The target is 3-dehydroquinate dehydratase from Hydrogenobaculum sp., an enzyme of the shikimate pathway. The site spans two helices near its N-terminus and the loops that follow them, and the binder is a nanobody.

Target sequence: MKIAIPITDENFDEVLLKARNADILEFRVDSFTNKDISFVSGLLKKAKENGFETILTIRSEKEGGAYVENRVEMFEKLMPLSDYTDIELSSTDIIAYISRLSKEYNKKLIVSYHNFEMTPANFVIKETIREALRYGDIPKIALKANSYEDVARLMCSAIDIKTPKILISMGEFGKISRIAGFIFGSFISYAYLEKPNAPGQLSLEEMLKLKEMFYLR

Starting nanobody: EVQLVESGGGLVQPGGSLTLSCAASGFTVSDHITAWYRQAPGKKRELVAGILIGGKTYYMDSVKGRFTISRDNAKNSVYLQMNSLRAEDTAVYYCATVLEYSRGGRPRRKDLWGQGTLVTVSS

Structure prediction before any mutation:
Amino acid sequence: MKIAIPITDENFDEVLLKARNADILEFRVDSFTNKDISFVSGLLKKAKENGFETILTIRSEKEGGAYVENRVEMFEKLMPLSDYTDIELSSTDIIAYISRLSKEYNKKLIVSYHNFEMTPANFVIKETIREALRYGDIPKIALKANSYEDVARLMCSAIDIKTPKILISMGEFGKISRIAGFIFGSFISYAYLEKPNAPGQLSLEEMLKLKEMFYLR
Amino acid sequence: EVQLVESGGGLVQPGGSLTLSCAASGFTVSDHITAWYRQAPGKKRELVAGILIGGKTYYMDSVKGRFTISRDNAKNSVYLQMNSLRAEDTAVYYCATVLEYSRGGRPRRKDLWGQGTLVTVSS
């Protein structure tokens, strides 16, 4: 399981040093101060030079991000410089186009779905994964857990799906899923460097210690 | 065998200077991110300075302008020049680098640490 760190452009060189043990940097471009395409391109190249894989994420407002006027142009210009691109299933106006671009560029597409309030019924989870796979390579399912049963329901609902996927139970009940999700086929987990972005996140340091403890060598 | 060995620590008066060395063996140091950390008694280990693969340097605010990190590829070593030393710079200083290695056919990343060198700044 690979560890990804969501990042902005703030103190980027410091971030590279502090995140040096992570596998992936997730560029939350919706949260960048400087969204100029050539500037962001330079940072993507710098991350690659320093041994990181990258996820390009321009998170939509509907799913917890910020409005970006030239969002489609940014996907067009930046996707070729990234290892992964994240597009929301709810971005129905552009998802078909972004899916086509990912195939033209031969780049991996993460199709994400967030439910910040609850973990829906199991059949809804399975249908959401199936719908995400219509557009991209990697379904990412992030659901608020209001109990430990919600965590189990997400993980078990996906166990029979053999494609690479990303499974996140959000909130304090879901913290265990960030280390244990690999058992259920989740291959990327997100960690923070300094401060958690939301309840239930693990730090990079904590994640590395837990991987050392629980992952076979 | 891969290892990092720090040297150059010692006792120095406030306002004095020291140069710490980090000698790498078993790998090429310029192919990796290298950083200096320090740990004062009873405190957590903290990042002091770093050098990226492309050569760009970073410093924590409290040492900026006083410390300089550098790399000598011919000697396969990284250095920390410490000037205008203060009592609060007293710590064990460690160098660390990230190595990639294969286990079960999967690449992995792990810090390689030296054993540390003590710097004491005492009036």

Numbering runs sequentially along each chain, without an antibody scheme. Nothing here has been measured at the bench: all structures and effects on binding are computed.

At the start, the nanobody's CDR2 lies against the target's helical residues Asp13, Glu14, Leu16, Leu17 and Asn50, while CDR3 meets loop residues Arg20, Asn21 and Gly51. Each step is compared with the current lead, initially this starting design, and its swaps are kept only if it ranks higher.

Step 1, L52F + V98L, is predicted to be deleterious. Leu52 in CDR2 nestles among the target's Asp13, Leu16, Leu17 and Asn50, and Val98 in CDR3 leans on target Arg20. Both replacements are larger and may crowd the interface, but the variant cannot be placed reliably and neither swap can take the blame alone.

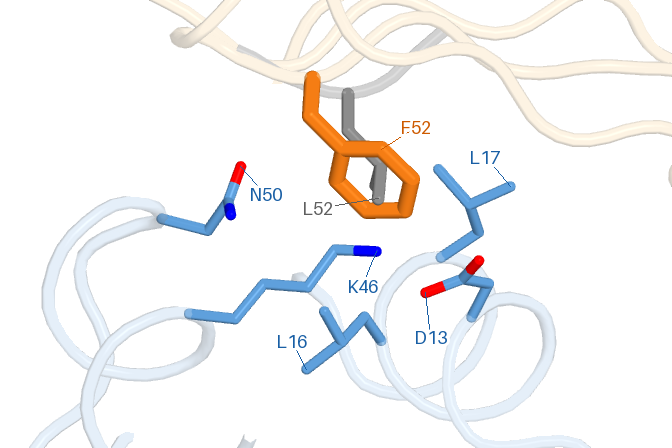
L52F, with the old side chain in gray, the new one in orange, and target Asp13, Leu16, Leu17, Lys46 and Asn50 in blue. Throughout, dashed lines are the polar contacts of just the one model drawn; the text counts only contacts that most of the models share.

With I53V + D111L in step 2, predicted affinity is lower. Ile53 in CDR2 hydrogen-bonds to target Asn50 through its backbone, which valine could also do. Asp111 in CDR3 forms a salt bridge with target Arg20 and a hydrogen bond with Asn21, both impossible for a leucine side chain. That makes D111L the likelier cause, though the new geometry is uncertain.

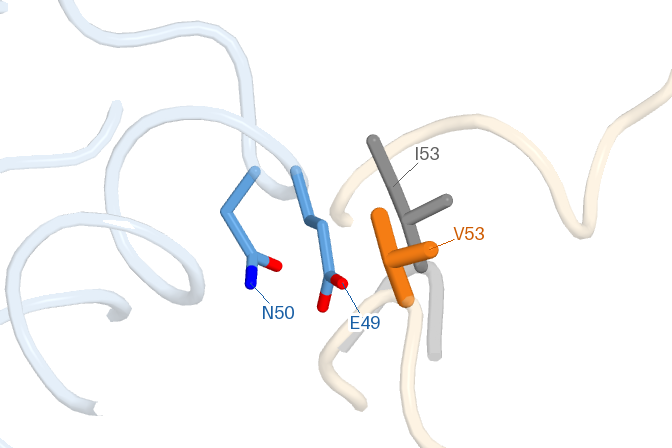
I53V beside target Glu49 and Asn50.

Step 3 pairs two CDR3 swaps, V98E + K110G, and is predicted to be neutral. Glutamate rests against target Arg20 as valine does, while Gly110 only grazes target Asn21 and replaces a lysine with no regular partner. CDR3 gains hydrogen bonds near the target's C-terminus but loses the one from Arg109 to the backbone of target Arg20, perhaps an even trade.

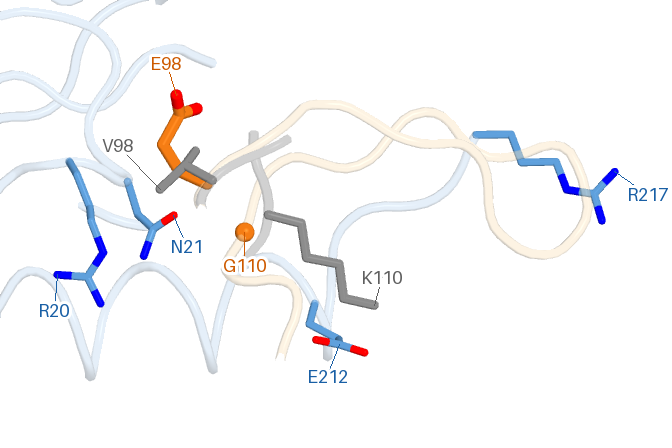
V98E + K110G with target Arg20, Asn21, Glu212 and Arg217.

G54S, in step 4, is predicted to destabilize the complex. Gly54 in CDR2 just brushes target Glu49 and Asn50, and the serine version has no clear placement. Glycine may allow a loop shape or close approach that a side chain hinders.

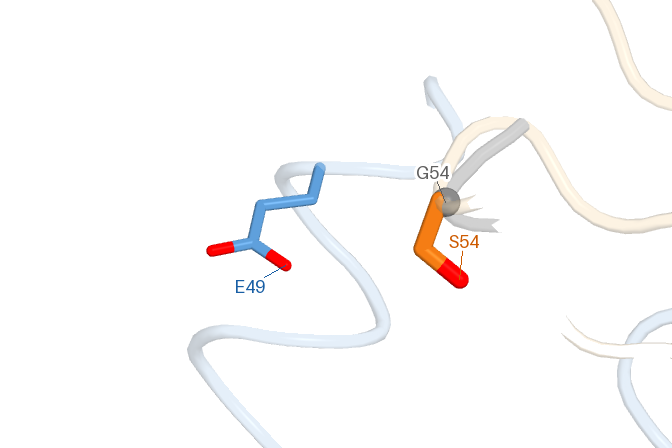
G54S near target Glu49.

Step 5, G50W + K110Q, probably lowers predicted affinity. Gly50 in CDR2 lightly touches target Leu17, so there may be little room for tryptophan. With no dependable model of this complex, an effect of the CDR3 glutamine cannot be excluded.

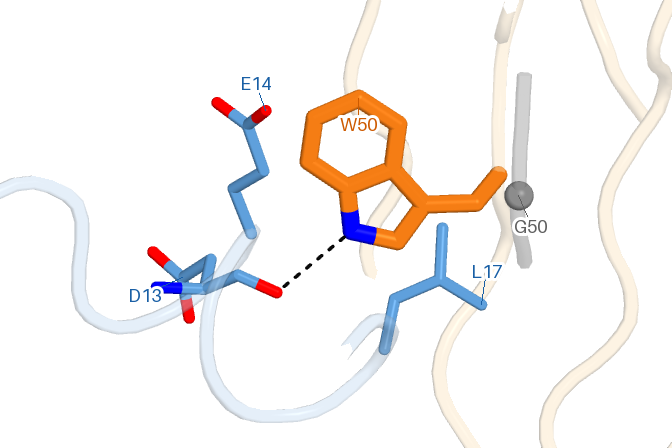
G50W with target Asp13, Glu14 and Leu17.

In step 6, V98W is predicted to be deleterious. The nanobody's compact valine fits against target Arg20, whereas the tryptophan variant finds no convincing arrangement. The indole ring is plausibly too big for this spot.

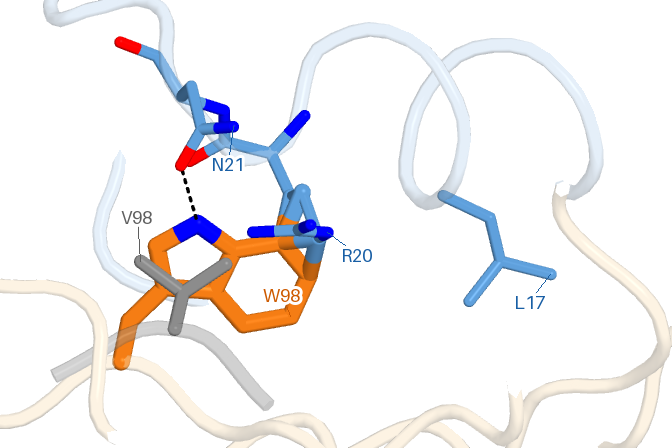
V98W beside target Leu17, Arg20 and Asn21.

Step 7 makes R109D, and predicted affinity falls. Arg109 in CDR3 hydrogen-bonds to the target backbone at Arg20 and Gly51. The new pose is uncertain, but chemistry suggests a reason: backbone carbonyls need hydrogen-bond donors, and aspartate offers acceptors and a negative charge.

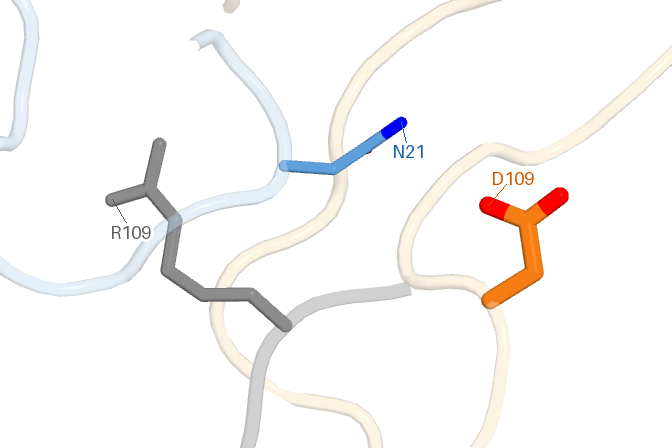
R109D near target Asn21, with the old binder superimposed on the new pose.

L52T, in step 8, is predicted to destabilize the complex. The nanobody's leucine reaches both target helices, touching Leu16 and Leu17 on one and Asn50 on the other. Shorter, more polar threonine probably covers that patch poorly, although its contacts cannot be read with confidence.

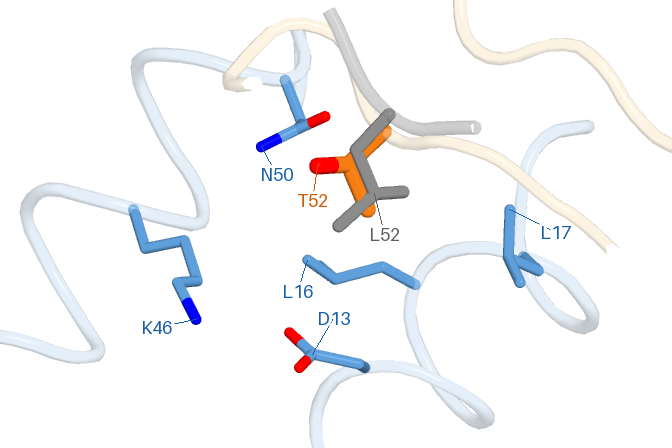
L52T among target Asp13, Leu16, Leu17, Lys46 and Asn50.

Step 9, R103W, leaves predicted affinity about the same. Arg103 in CDR3 has no lasting contact with the target in this design, so there may be little to lose. Where the tryptophan sits is unresolved, and the starting design remains the current lead.

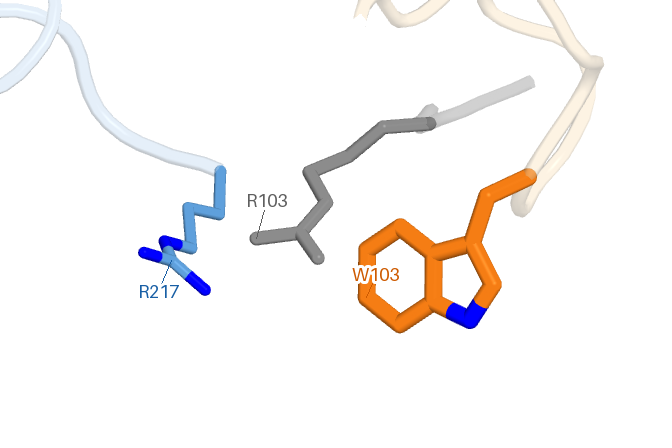
R103W near target Arg217.

In step 10, R109K is predicted to be beneficial, and the variant becomes the current lead. Lysine keeps arginine's hydrogen bonds to the target backbone at Arg20 and Gly51, adds one at Ala22, and rests against that alanine. Framework Leu47 also picks up target Leu17. Lysine's compact ammonium group seems to suit this cluster of carbonyls better than arginine's broad, flat tip, while retaining the donors that aspartate lacks.

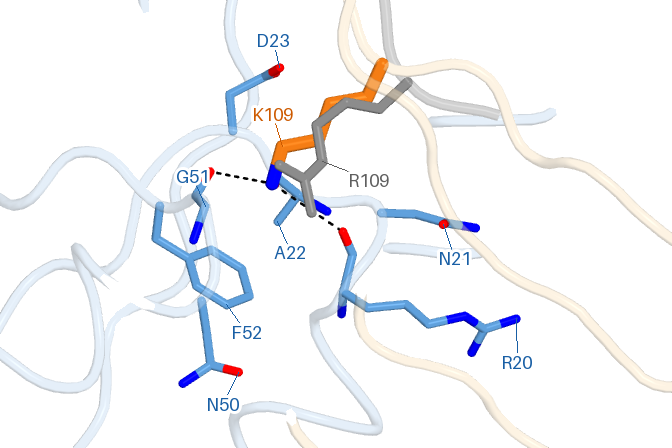
R109K amid target Arg20, Asn21, Ala22, Gly51 and their neighbors.

Step 11, I33F, gives lower predicted affinity. Ile33 in CDR1 touches target Leu17, Arg20 and Asn50, and phenylalanine extends this to Leu16 and Phe52. New salt bridges form near the target's C-terminus, but the nanobody's Leu47 leaves target Leu17 and Lys18, and its Lys56 loses a salt bridge to target Asp13. The ring may win local contacts at the price of shifting the whole binder.

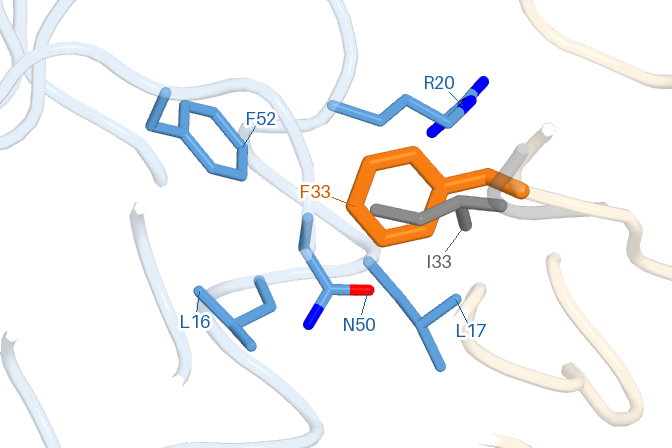
I33F with target Leu16, Leu17, Arg20, Asn50 and Phe52.

Step 12 tries D111L alone, and it is predicted to be strongly deleterious. Leucine cannot reproduce aspartate's salt bridge to target Arg20 or its side-chain hydrogen bond to Asn21, and no trustworthy pose emerges. This points to Asp111 as a polar anchor and supports the reading of step 2.

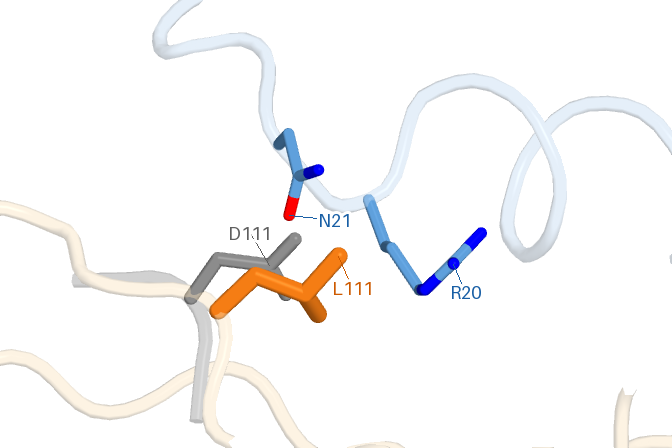
D111L beside target Arg20 and Asn21.

V98E on its own, in step 13, is predicted to be neutral. Valine now touches target Arg20 and Asn21, while glutamate contacts only Arg20 and forms no salt bridge with it. Elsewhere, CDR3 gains polar contacts with target Glu212 as the nanobody's Lys56 loses its bridge to target Asp13. Placing opposite charges side by side does not guarantee a gain.

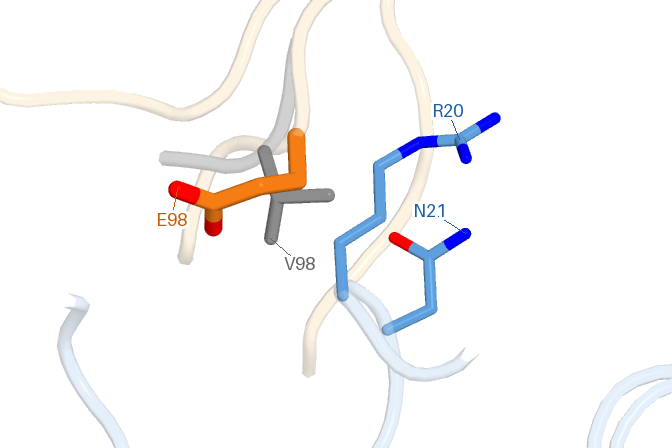
V98E beside target Arg20 and Asn21.

Step 14, R103D, makes little difference to predicted affinity. In the current lead Arg103 lies against target Arg217, which aspartate scarcely reaches. Tolerance of both tryptophan and a charge reversal suggests that this position is peripheral.

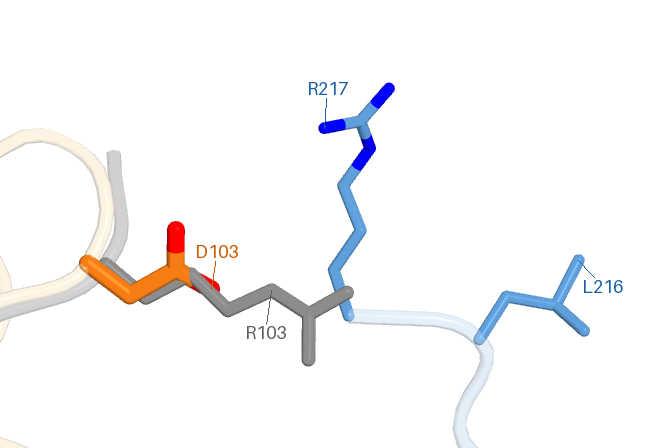
R103D near target Leu216 and Arg217.

With P107R in step 15, predicted affinity is higher, and the swap joins R109K in the current lead. Neither proline nor arginine at this CDR3 position holds a steady contact with the target. The nanobody's Lys56 no longer sits close to the like-charged target Lys46, but direct contacts do not explain the gain.

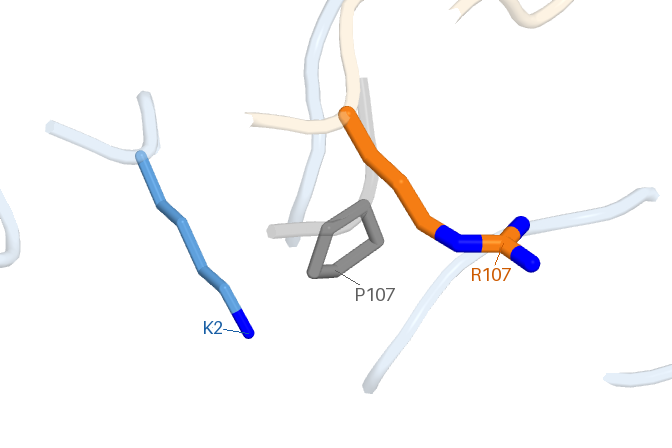
P107R with target Lys2.

Step 16, L52Y + Y58M, is predicted to stabilize the complex slightly, and both CDR2 swaps are carried forward. Tyr52 keeps leucine's contacts with target Asp13, Leu16 and Leu17, reaches Lys46 and Asn50, and hydrogen-bonds to the Asp13 backbone. Met58 covers target Glu14 and Leu17 as the old tyrosine does, and adds Asp13. Framework Met60 gains target Glu14, while the nanobody's Ile33 loses target Arg20. The hydroxyl may distinguish Tyr52 from the phenylalanine of step 1, but neither is tested alone, so credit belongs to the pair.

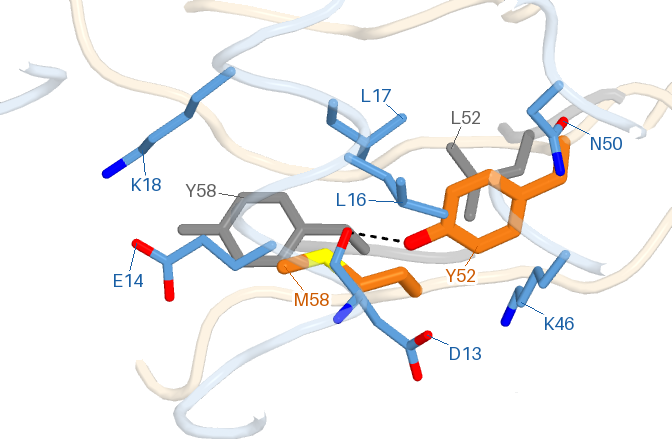
L52Y + Y58M with target Asp13, Glu14, Leu16, Leu17, Lys18, Lys46 and Asn50.

In step 17, E100V is predicted to be deleterious. Glu100 in CDR3 only skims target Gly51, and valine has no consistent partner. The nanobody's Arg107 gains a hydrogen bond to the Gly51 backbone, but its Tyr52 loses target Lys46 and its Arg103 loses a hydrogen bond to target Arg217. The cost may be indirect, through a change in loop shape.

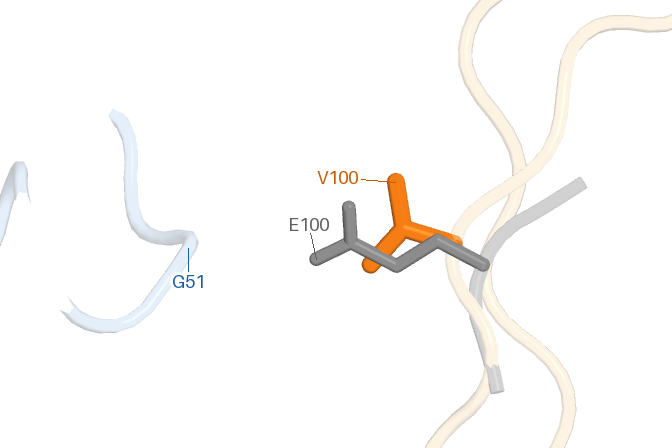
E100V near target Gly51.

Step 18 makes V98Y, and predicted affinity is far lower. The nanobody's valine tucks against target Arg20 and Asn21, whereas the tyrosine variant cannot be positioned with any certainty. As with tryptophan, a rigid ring probably crowds the residues that Asp111 and Lys109 engage.

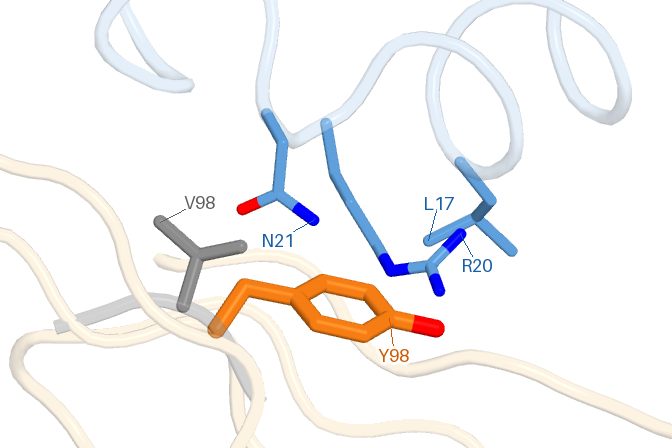
V98Y beside target Leu17, Arg20 and Asn21.

The best design in the series is that of step 16, carrying L52Y + Y58M + P107R + R109K. Its predicted binding ranks far above the start, with moderate confidence in the modelled interface.

Final nanobody: EVQLVESGGGLVQPGGSLTLSCAASGFTVSDHITAWYRQAPGKKRELVAGIYIGGKTMYMDSVKGRFTISRDNAKNSVYLQMNSLRAEDTAVYYCATVLEYSRGGRRRKKDLWGQGTLVTVSS

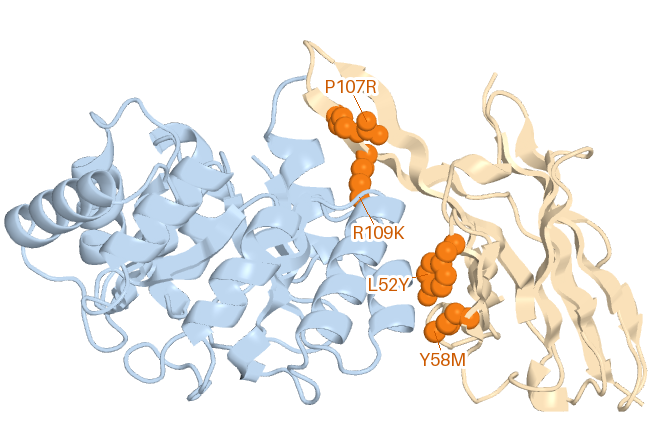
The final complex, with the target in pale blue, the nanobody in pale orange, and side chains that differ from the start as orange spheres.

The predictions favor a binder that meets the target's Arg20 loop with well-matched polar groups. That means aspartate at binder position 111 for target Arg20 and Asn21, and a positive donor at 109, preferably lysine, for the target backbone at Arg20, Ala22 and Gly51. Framework Tyr37, never varied, also hydrogen-bonds to that arginine.

Over the helices, they favor substantial, mostly nonpolar side chains around target Leu16 and Leu17, with the binder pair Tyr52 and Met58 slightly ahead of Leu52 and Tyr58. In CDR3, arginine is preferred to proline at 107 for unclear reasons, position 98 accepts valine or glutamate, and 103 is permissive. Gly54, Glu100 and probably Gly50 of the binder are best kept. The predictions disfavor aromatic rings at binder positions 33 and 98, threonine at 52, a negative charge at 109, and a hydrophobic replacement for Asp111.